The starting design is a 77-residue minibinder modelled against a DUF4410 domain-containing protein from Gammaproteobacteria.

Target: MKRSFGLITLLSLFMLAGCATTPADVAGAGTQLETRQIQTREYDTLDKAMTMRSVIATLQDLGFTIDQADAELGTVTATRLHEYTMRMTVTVVQKEGRRISVRANARVGENSVTDANTYQDFFVVLDKAMFLTLHKVD

Starting binder: SEEFREFVREKLIEAAKSGNYEDFVEIVDEIFEYMDEYDDDIDDDDFFFAIDYILYVLQYLKKNKSDLSAAVDYLSQ

Backbone model:
């Protein structure tokens, strides 16, 4: 039997089980790795400027005011004033293989935000913005 | 890690001495590549250290060259 067929079948079965079992297996690899995984997503695009615009729009939709953005550096800093002041730093980095990595770090004062919901809220909105932009929806 | 922080300081001092925005962008790209390559050695405090220093140098590059001398002195402490 063909070698490539066996690999594809095994991978597909693991993908179904993996989706059902959740990222918990990866989260058990260590606290720094756990934190990095909830703070980072990669997008299959080369358009850094579009990604930066999507990041800015996402932050504004979530109630942040943009404090600084530099498209060449790939950095955006923003502040949200609700119960307390939260500062969000987002980096947009071109990766090998036609990918862009977006990393978000939030802090309150000098303390890192480790709450997964904060990062999930950001990336859910960003994913929608990135999907619409990549499909050229006006 | 203290190795990463020393790397960041040395690179950003280099950028401040150059005073050239394009050199600074290349240096920041090197810092981000380091962070990606040595991800296991870099915690959130190291990340904030790097970002804060990058933005500090960026601030002075946008103002004028005389302020960059002060930035070099600060980073060298």
């Amino acid at each position: 039997m063909k070698r490539s067929f066996g690999l594809i079948t095994l991978l597909s079965l693991f993908m179904l089980a993996g989706c059902a079992t959740t990222p918990a297996d990866v989260a058990g690899a260590g606290t720094q790795l756990e934190t990095r995984q909830i703070q980072t997503r990669e997008y299959d695009t080369l358009d850094k400027a579009m990604t930066m615009r999507s990041v800015i729009a996402t932050l504004q939709d979530l109630g942040f005011t943009i404090d600084q953005a530099d498209a060449e550096l790939g950095t955006v800093t923003a502040t949200r004033l609700h119960e307390y002041t939260m500062r969000m730093t987002v980096t947009v980095v071109q990766k090998e293989g036609r990918r862009i990595s977006v990393r978000a770090n939030a802090r309150v004062g000098e303390n890192s935000v480790t709450d997964a919901n904060t990062y999930q809220d950001f990336f859910v909105v960003l994913d929608k913005a990135m999907f619409l932009t990549l499909h050229k929806v006006d | 890690s203290e190795e990463f922080r020393e790397f960041v300081r040395e690179k950003l001092i280099e950028a401040a001495k150059s005073g050239n925005y394009e050199d600074f962008v290349e240096i920041v790209d090197e810092i981000f590549e380091y962070m990606d390559e040595y991800d296991d050695d870099i915690d959130d405090d190291d990340f904030f250290f790097a970002i804060d220093y990058i933005l500090y140098v960026l601030q002075y590059l946008k103002k004028n060259k005389s302020d960059l001398s002060a930035a070099v002195d600060y980073l060298s402490q």

The binder lays its second and third helices across the target's strands. At one end, binder Tyr21 hydrogen-bonds to target Asp70, while Phe24, Val25, Val28 and Leu58 gather around Leu73 in a target loop. In the middle, binder Phe32, Phe47, Phe48 and Ile51 cover a surface rich in threonine. Toward the edges, acidic binder residues pair with the target's Arg36, Lys95 and Arg107.

Each mutant is made from, and compared with, the best design so far, called the working design. All structures and binding effects here are computed, and none has been tested by experiment.

## Asp36Glu/Leu55Asn

Swap in Asp36Glu/Leu55Asn and the binder ends up much stronger in the prediction. Binder Glu36 keeps the salt bridge to target Lys95 and also packs against it. On the third helix, Asn55 still lies against target Gln68 and adds a hydrogen bond to Thr77 that leucine cannot make, while binder Leu58 gains contact with target Asp70. This mutant cannot divide the credit between its mutations, and both enter the working design.

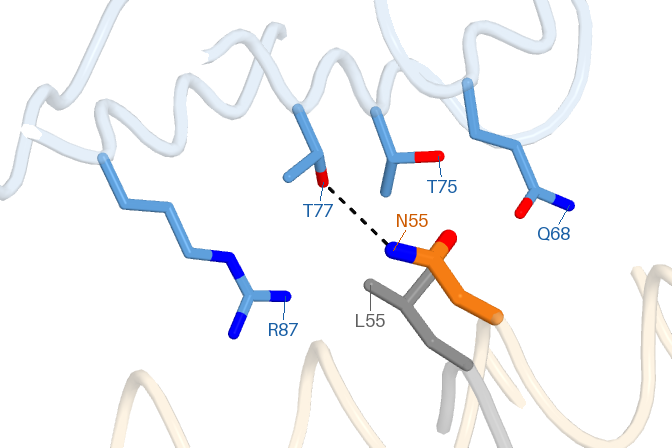
Leu55Asn beside target Gln68, Thr75, Thr77 and Arg87, with the old side chain gray, the new one orange and target residues blue. Only one of the repeated predictions is pictured each time, with dashes for its possible hydrogen bonds; a bond that most other predictions lack is treated as absent in the text.

## Phe24Ile/Asn55Thr

Next to the working design, the Phe24Ile/Asn55Thr variant is predicted to bind far worse. Binder Phe24 rests on target Leu73, which the smaller isoleucine only grazes. Thr55 touches target Gln68 and Thr77 but lacks asparagine's hydrogen bond. The binder also shifts, losing the contact between its Phe32 and target Thr75. Either mutation could be responsible, and neither is kept.

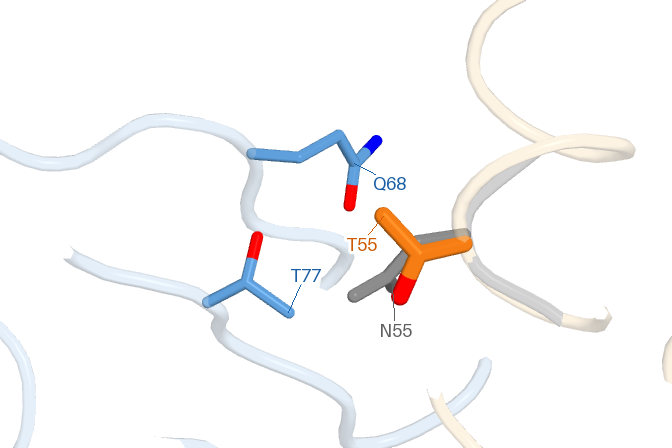
Asn55Thr near target Gln68 and Thr77, with the old binder laid onto the new pose.

## Asp44Leu/Leu58Asn

Think of Asp44Leu/Leu58Asn as a large downgrade to predicted binding. Binder Asp44 hydrogen-bonds to target Gln39 and Asn105, whereas leucine can only lean on Asn105 and Ser112. Asn58 gains a hydrogen bond to target Asp70 but gives up leucine's contact with Gln68, and binder Tyr21 comes away from target Glu72. Placing a hydrocarbon among polar partners at position 44 is a plausible cost, though the pairing leaves that unproven.

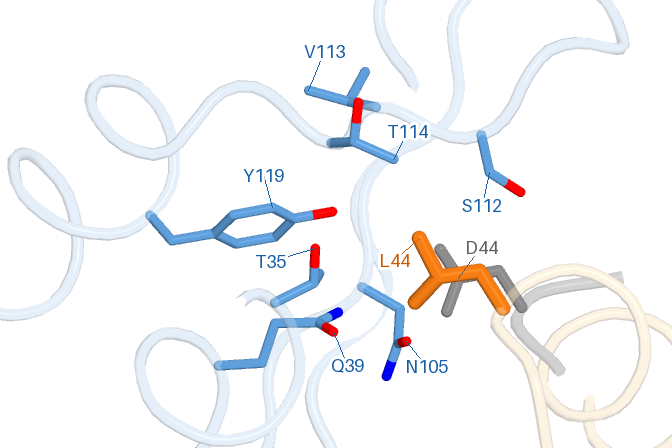
Asp44Leu among target residues including Gln39, Asn105 and Ser112.

## Asp40Glu

With Asp40Glu, the binder is predicted to end up stronger. Asp40, on the binder's second helix, forms a salt bridge with target Arg36, yet the longer glutamate has no lasting contact with the target. The contacts do not explain the gain. Glu40 joins the working design.

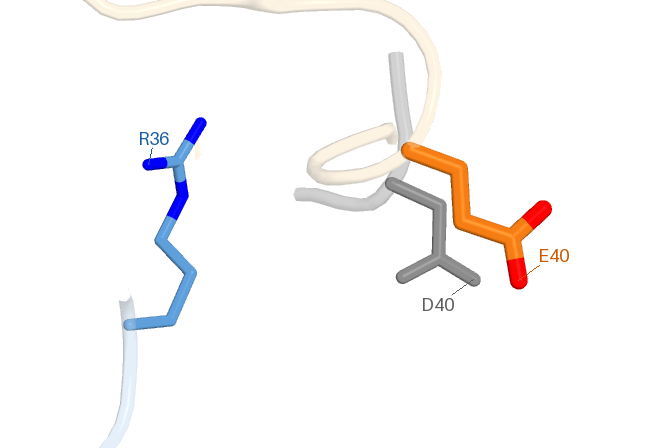
Asp40Glu and target Arg36.

## Phe47Leu/Gln59Ala

Compared with the working design, the Phe47Leu/Gln59Ala variant is expected to bind about equally well. Binder Phe47 spans target Thr89, Thr91 and Asn105, of which leucine retains just Asn105. Ala59 gives up glutamine's hydrogen bond to target Gln68, while the backbone of binder Ile42 finds one to target Gln32. The lost contacts appear dispensable or compensated, but with no gain the mutations are left behind.

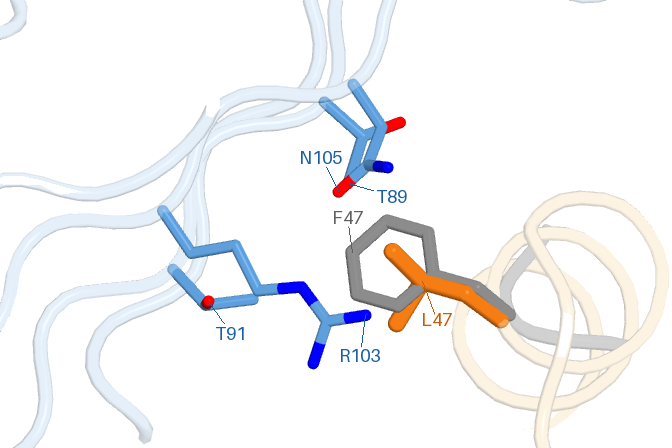
Phe47Leu over target Thr89, Thr91, Arg103 and Asn105.

## Asn55Thr

On its own, Asn55Thr is a downgrade to predicted binding. In the current model, binder Asn55 hydrogen-bonds to target Gln68 and Thr77. Threonine merely sits against Gln68, and binder Gln59 loses its hold on that residue too. The likely lesson is that polarity alone is insufficient, since threonine's hydroxyl has less reach than asparagine's amide. The larger loss with Phe24Ile/Asn55Thr suggests that shrinking Phe24 carries its own cost.

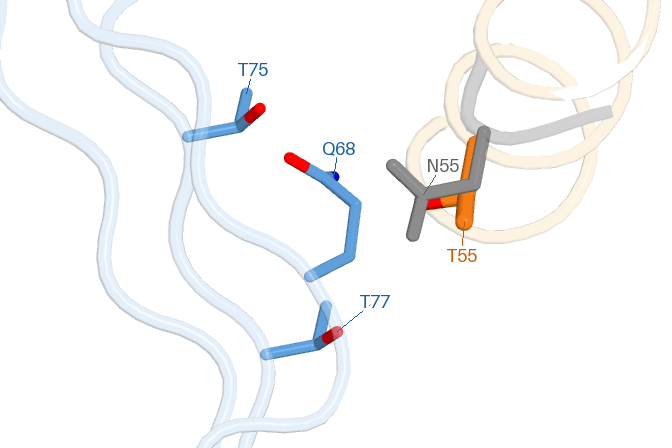
Asn55Thr beside target Gln68, Thr75 and Thr77.

## Tyr21Val

Introduce Tyr21Val and the modelled binder becomes much weaker. Near the start of the binder's second helix, tyrosine hydrogen-bonds to target Asp70 and lies against Glu72. Valine is short, has no hydroxyl and scarcely reaches Glu72. Binder Gln59 also loses its packing on target Gln68. Tyrosine's combination of a broad ring and a hydrogen-bond donor seems well suited to this acidic patch.

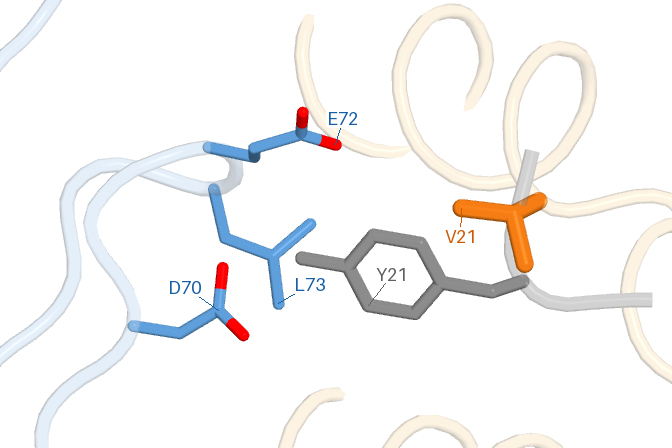
Tyr21Val facing target Asp70, Glu72 and Leu73.

## Gln59Leu

Set beside the working design, the Gln59Leu variant binds about as well in the prediction. Gln59, on the binder's third helix, both rests on target Gln68 and hydrogen-bonds to it, while leucine just brushes it. As with the mutant containing Ala59, the bond seems to add little, perhaps because water can satisfy these amides equally well. Gln59 stays.

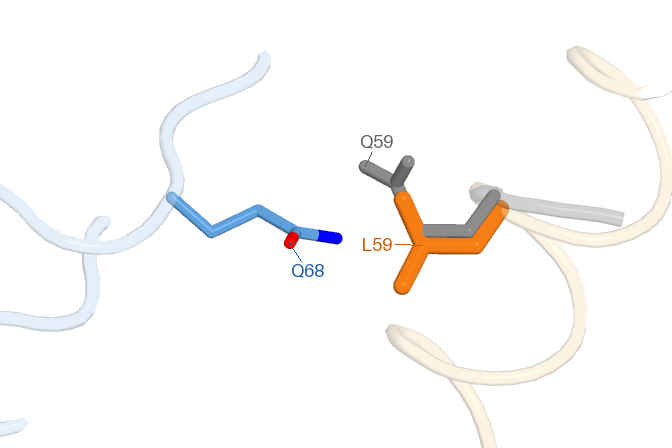
Gln59Leu next to target Gln68.

## Glu36Asp

Consider Glu36Asp a neutral mutation for predicted binding. It restores the binder's original residue, and either acid forms the salt bridge to target Lys95, whose flexible side chain can presumably accommodate both lengths. This points to Leu55Asn as the main source of the first mutant's gain. The working design retains Glu36.

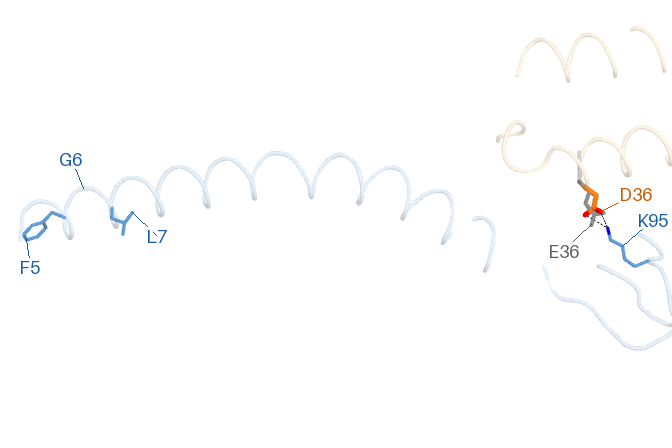
Glu36Asp with target Lys95 and nearby Phe5, Gly6 and Leu7.

## Glu36Val

Put in Glu36Val and the binder is expected to be weaker. Valine removes the charge that pairs with target Lys95 and makes no persistent contact of its own. Binder Phe47 picks up a contact with target Arg103, without making up the loss. Together with the aspartate result, this suggests that charge matters more than length at binder position 36.

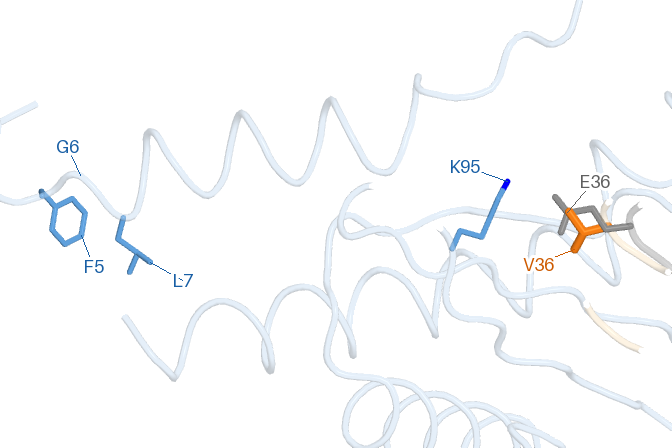
Glu36Val with target Lys95 and nearby Phe5, Gly6 and Leu7.

## Glu36Gln/Asp44Thr

Against the working design, the Glu36Gln/Asp44Thr variant is predicted to bind far worse. Binder Gln36 resembles glutamate in shape but is uncharged, and only skims target Val93 and Lys95. Thr44 preserves a hydrogen bond to target Gln39, but loses the one to Asn105 and the salt bridge that Asp44 now makes with target Arg36. Removing acids from a positively charged surface probably explains the drop, though each mutation's share is unknown.

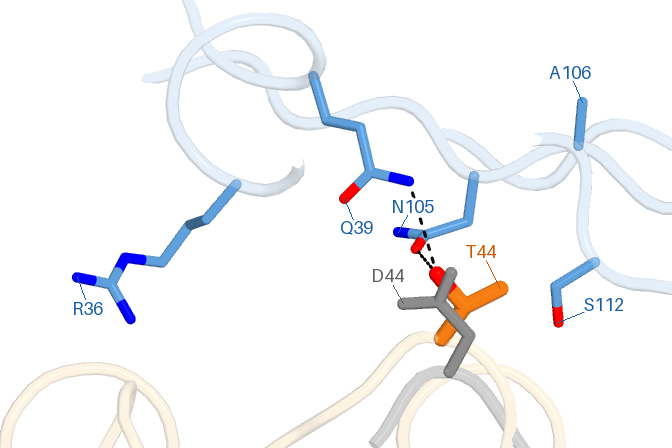
Asp44Thr among target Arg36, Gln39, Asn105 and Ser112.

## Met35Asp

Met35Asp amounts to a large downgrade in computed binding. Binder Met35 hardly meets target Arg103, whereas aspartate forms salt bridges with both Arg103 and Arg36. However, the binder shifts: its Phe24 leaves target Leu73, its Phe32 leaves target Thr75, and its Glu36 comes near the like-charged target Glu42. The new ion pairs apparently come at the expense of the fit elsewhere, so Met35 stays.

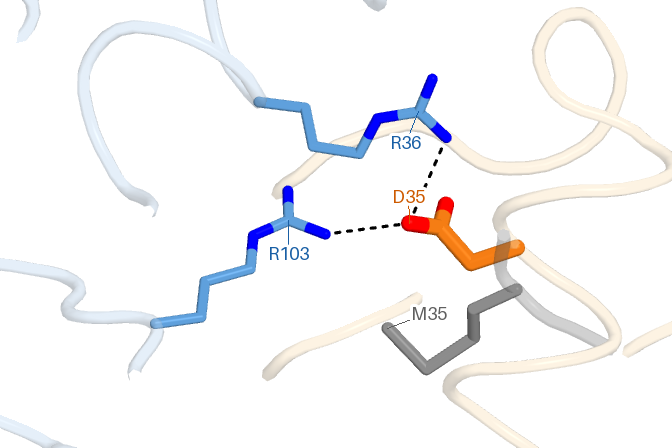
Met35Asp near target Arg36 and Arg103, with the old binder laid onto the new pose.

## Phe48Gln

Make the Phe48Gln mutation and the binder comes out stronger in the prediction. On the binder's third helix, the phenylalanine ring covers target Thr89, Asn105, Ala106 and Arg107, a mostly polar patch. Glutamine still lies against Arg107 and hydrogen-bonds to Thr89 and Asn105, probably serving those groups better than a ring can. Binder Asp44 trades its bond to Asn105 for a salt bridge with target Arg103, which binder Phe47 now touches too. Gln48 is carried forward.

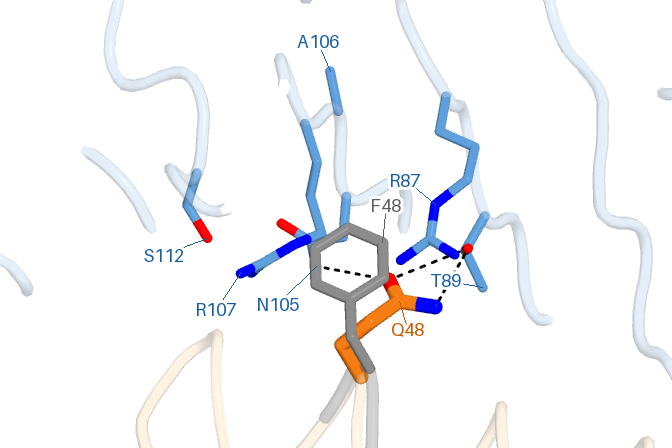
Phe48Gln among target residues including Thr89, Asn105 and Arg107.

## Asp39Pro

Relative to the working design, the Asp39Pro variant is expected to bind about equally well. At the end of the binder's second helix, proline gives up the salt bridge to target Arg36, and binder Ile42 and Asp44 also lose their bonds to that arginine. In exchange, the binder's Glu40 backbone and Asp43 engage target Gln32. The new contacts may offset the old, and Asp39 remains.

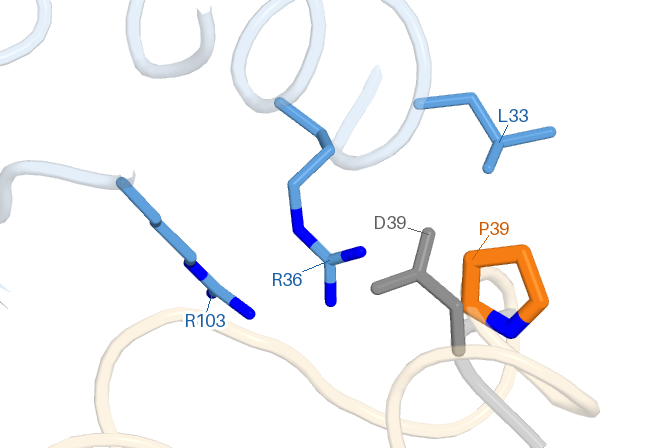
Asp39Pro near target Leu33, Arg36 and Arg103.

## Gln59Asn

Think of Gln59Asn as neutral for modelled binding. The binder's shorter amide still hydrogen-bonds to target Gln68 but no longer packs against it. Mutants with alanine, leucine or asparagine here all fare much like glutamine, suggesting a tolerant position. The working design is unchanged.

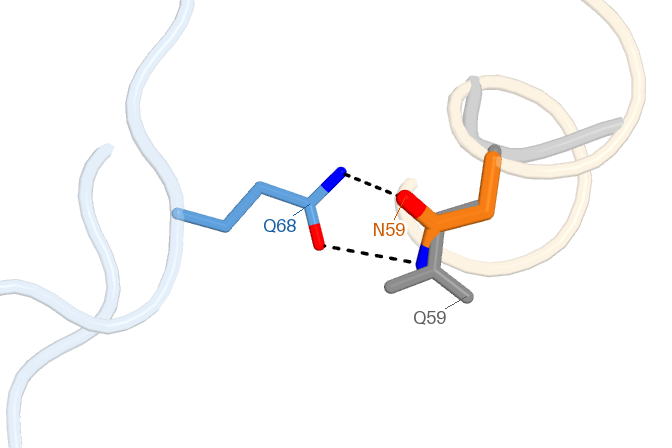
Gln59Asn next to target Gln68.

## Phe32Gly

Swap in Phe32Gly and the prediction is a weaker binder. The binder's ring covers Thr75, Thr91 and Val93 on the target's strands, where methyl groups offer a nonpolar resting place. Glycine leaves that surface bare, and binder Glu36 loses its packing against target Lys95. The missing contacts are the likely cause, although glycine may also loosen the helix.

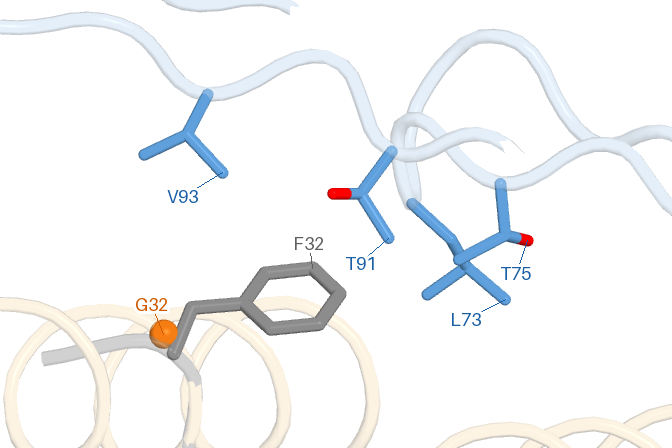
Phe32Gly over target Leu73, Thr75, Thr91 and Val93.

## Leu58Ser

Next to the working design, the Leu58Ser variant is predicted to bind about as well. Binder Leu58 sits against target Gln68, Asp70 and Leu73, all of which serine only grazes. Target Gln68 exchanges its hydrogen bond with binder Gln59 for one with the Asn55 backbone, and binder Phe32 loses target Thr75. Leu58 stays, but its apparent dispensability hints that Asp44Leu drives the loss in Asp44Leu/Leu58Asn, with the caveat that serine is not asparagine.

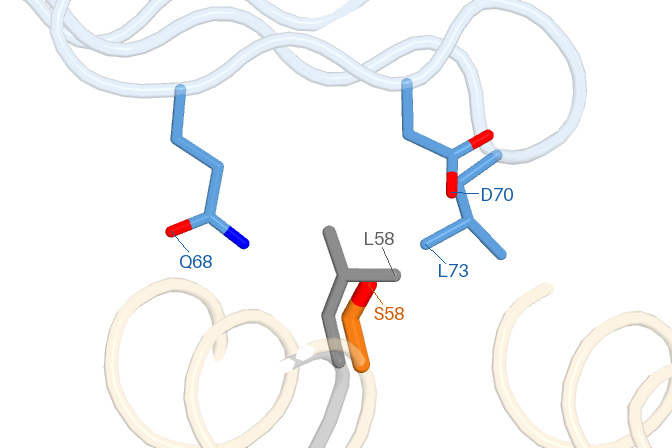
Leu58Ser facing target Gln68, Asp70 and Leu73.

## Tyr21Ala

Count Tyr21Ala as a large downgrade to predicted binding. Alanine removes the binder ring that lies on target Asp70 and Glu72, along with the hydroxyl that bonds to Asp70. The mutant has no reliable modelled pose, so its contacts cannot be interpreted. As with valine, the result suggests that tyrosine anchors this end of the interface.

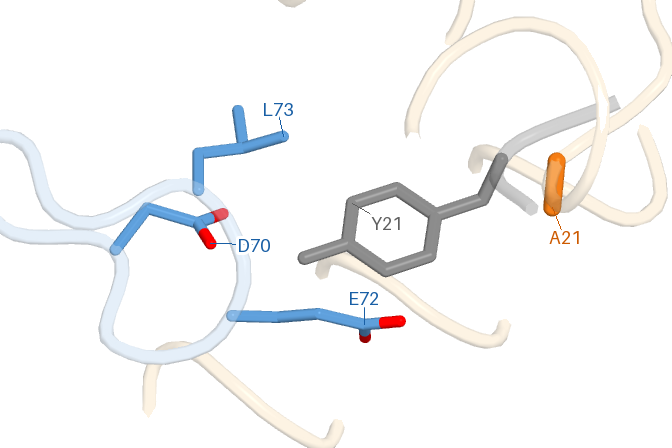
Tyr21Ala facing target Asp70, Glu72 and Leu73.

## The final design and what the target wants

The best design carries Asp36Glu/Asp40Glu/Phe48Gln/Leu55Asn. It is predicted to bind far better than the starting design, with a confidently modelled interface.

Final binder: SEEFREFVREKLIEAAKSGNYEDFVEIVDEIFEYMEEYDEDIDDDDFQFAIDYINYVLQYLKKNKSDLSAAVDYLSQ

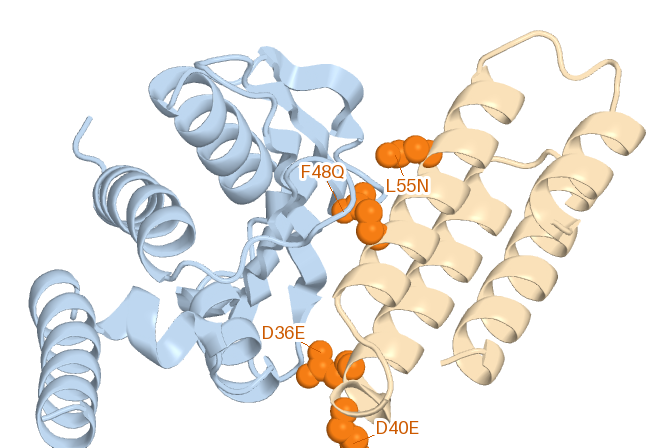
The final complex, with the target pale blue, the binder pale orange and side chains that differ from the start shown as orange spheres.

The predictions favor aromatic residues at selected binder positions: Tyr21 against target Asp70 and Glu72, Phe32 over Thr75, Thr91 and Val93, and probably Phe24 on Leu73. Where the target offers hydrogen-bonding partners, they favor amides. Binder Gln48 suits target Thr89 and Asn105, and Asn55 suits the patch around Gln68 and Thr77, although its hydrogen bonds come and go between models and are absent from the final one.

The target's basic residues appear to call for well-placed acids. Aspartate or glutamate at binder position 36 serves target Lys95. Binder Asp44, which pairs with target Arg36 and Arg103, looks worth keeping, although it is never mutated alone. Glutamate is preferred to aspartate at binder position 40 for reasons the contacts do not reveal, while positions 39, 47, 58 and 59 tolerate at least some change.

The predictions argue against shrinking the binder's Tyr21 or Phe32, neutralizing its acids at positions 36 and 44, or putting threonine at 55. They also disfavor aspartate at 35, where added salt bridges come with a displaced binder and lost packing.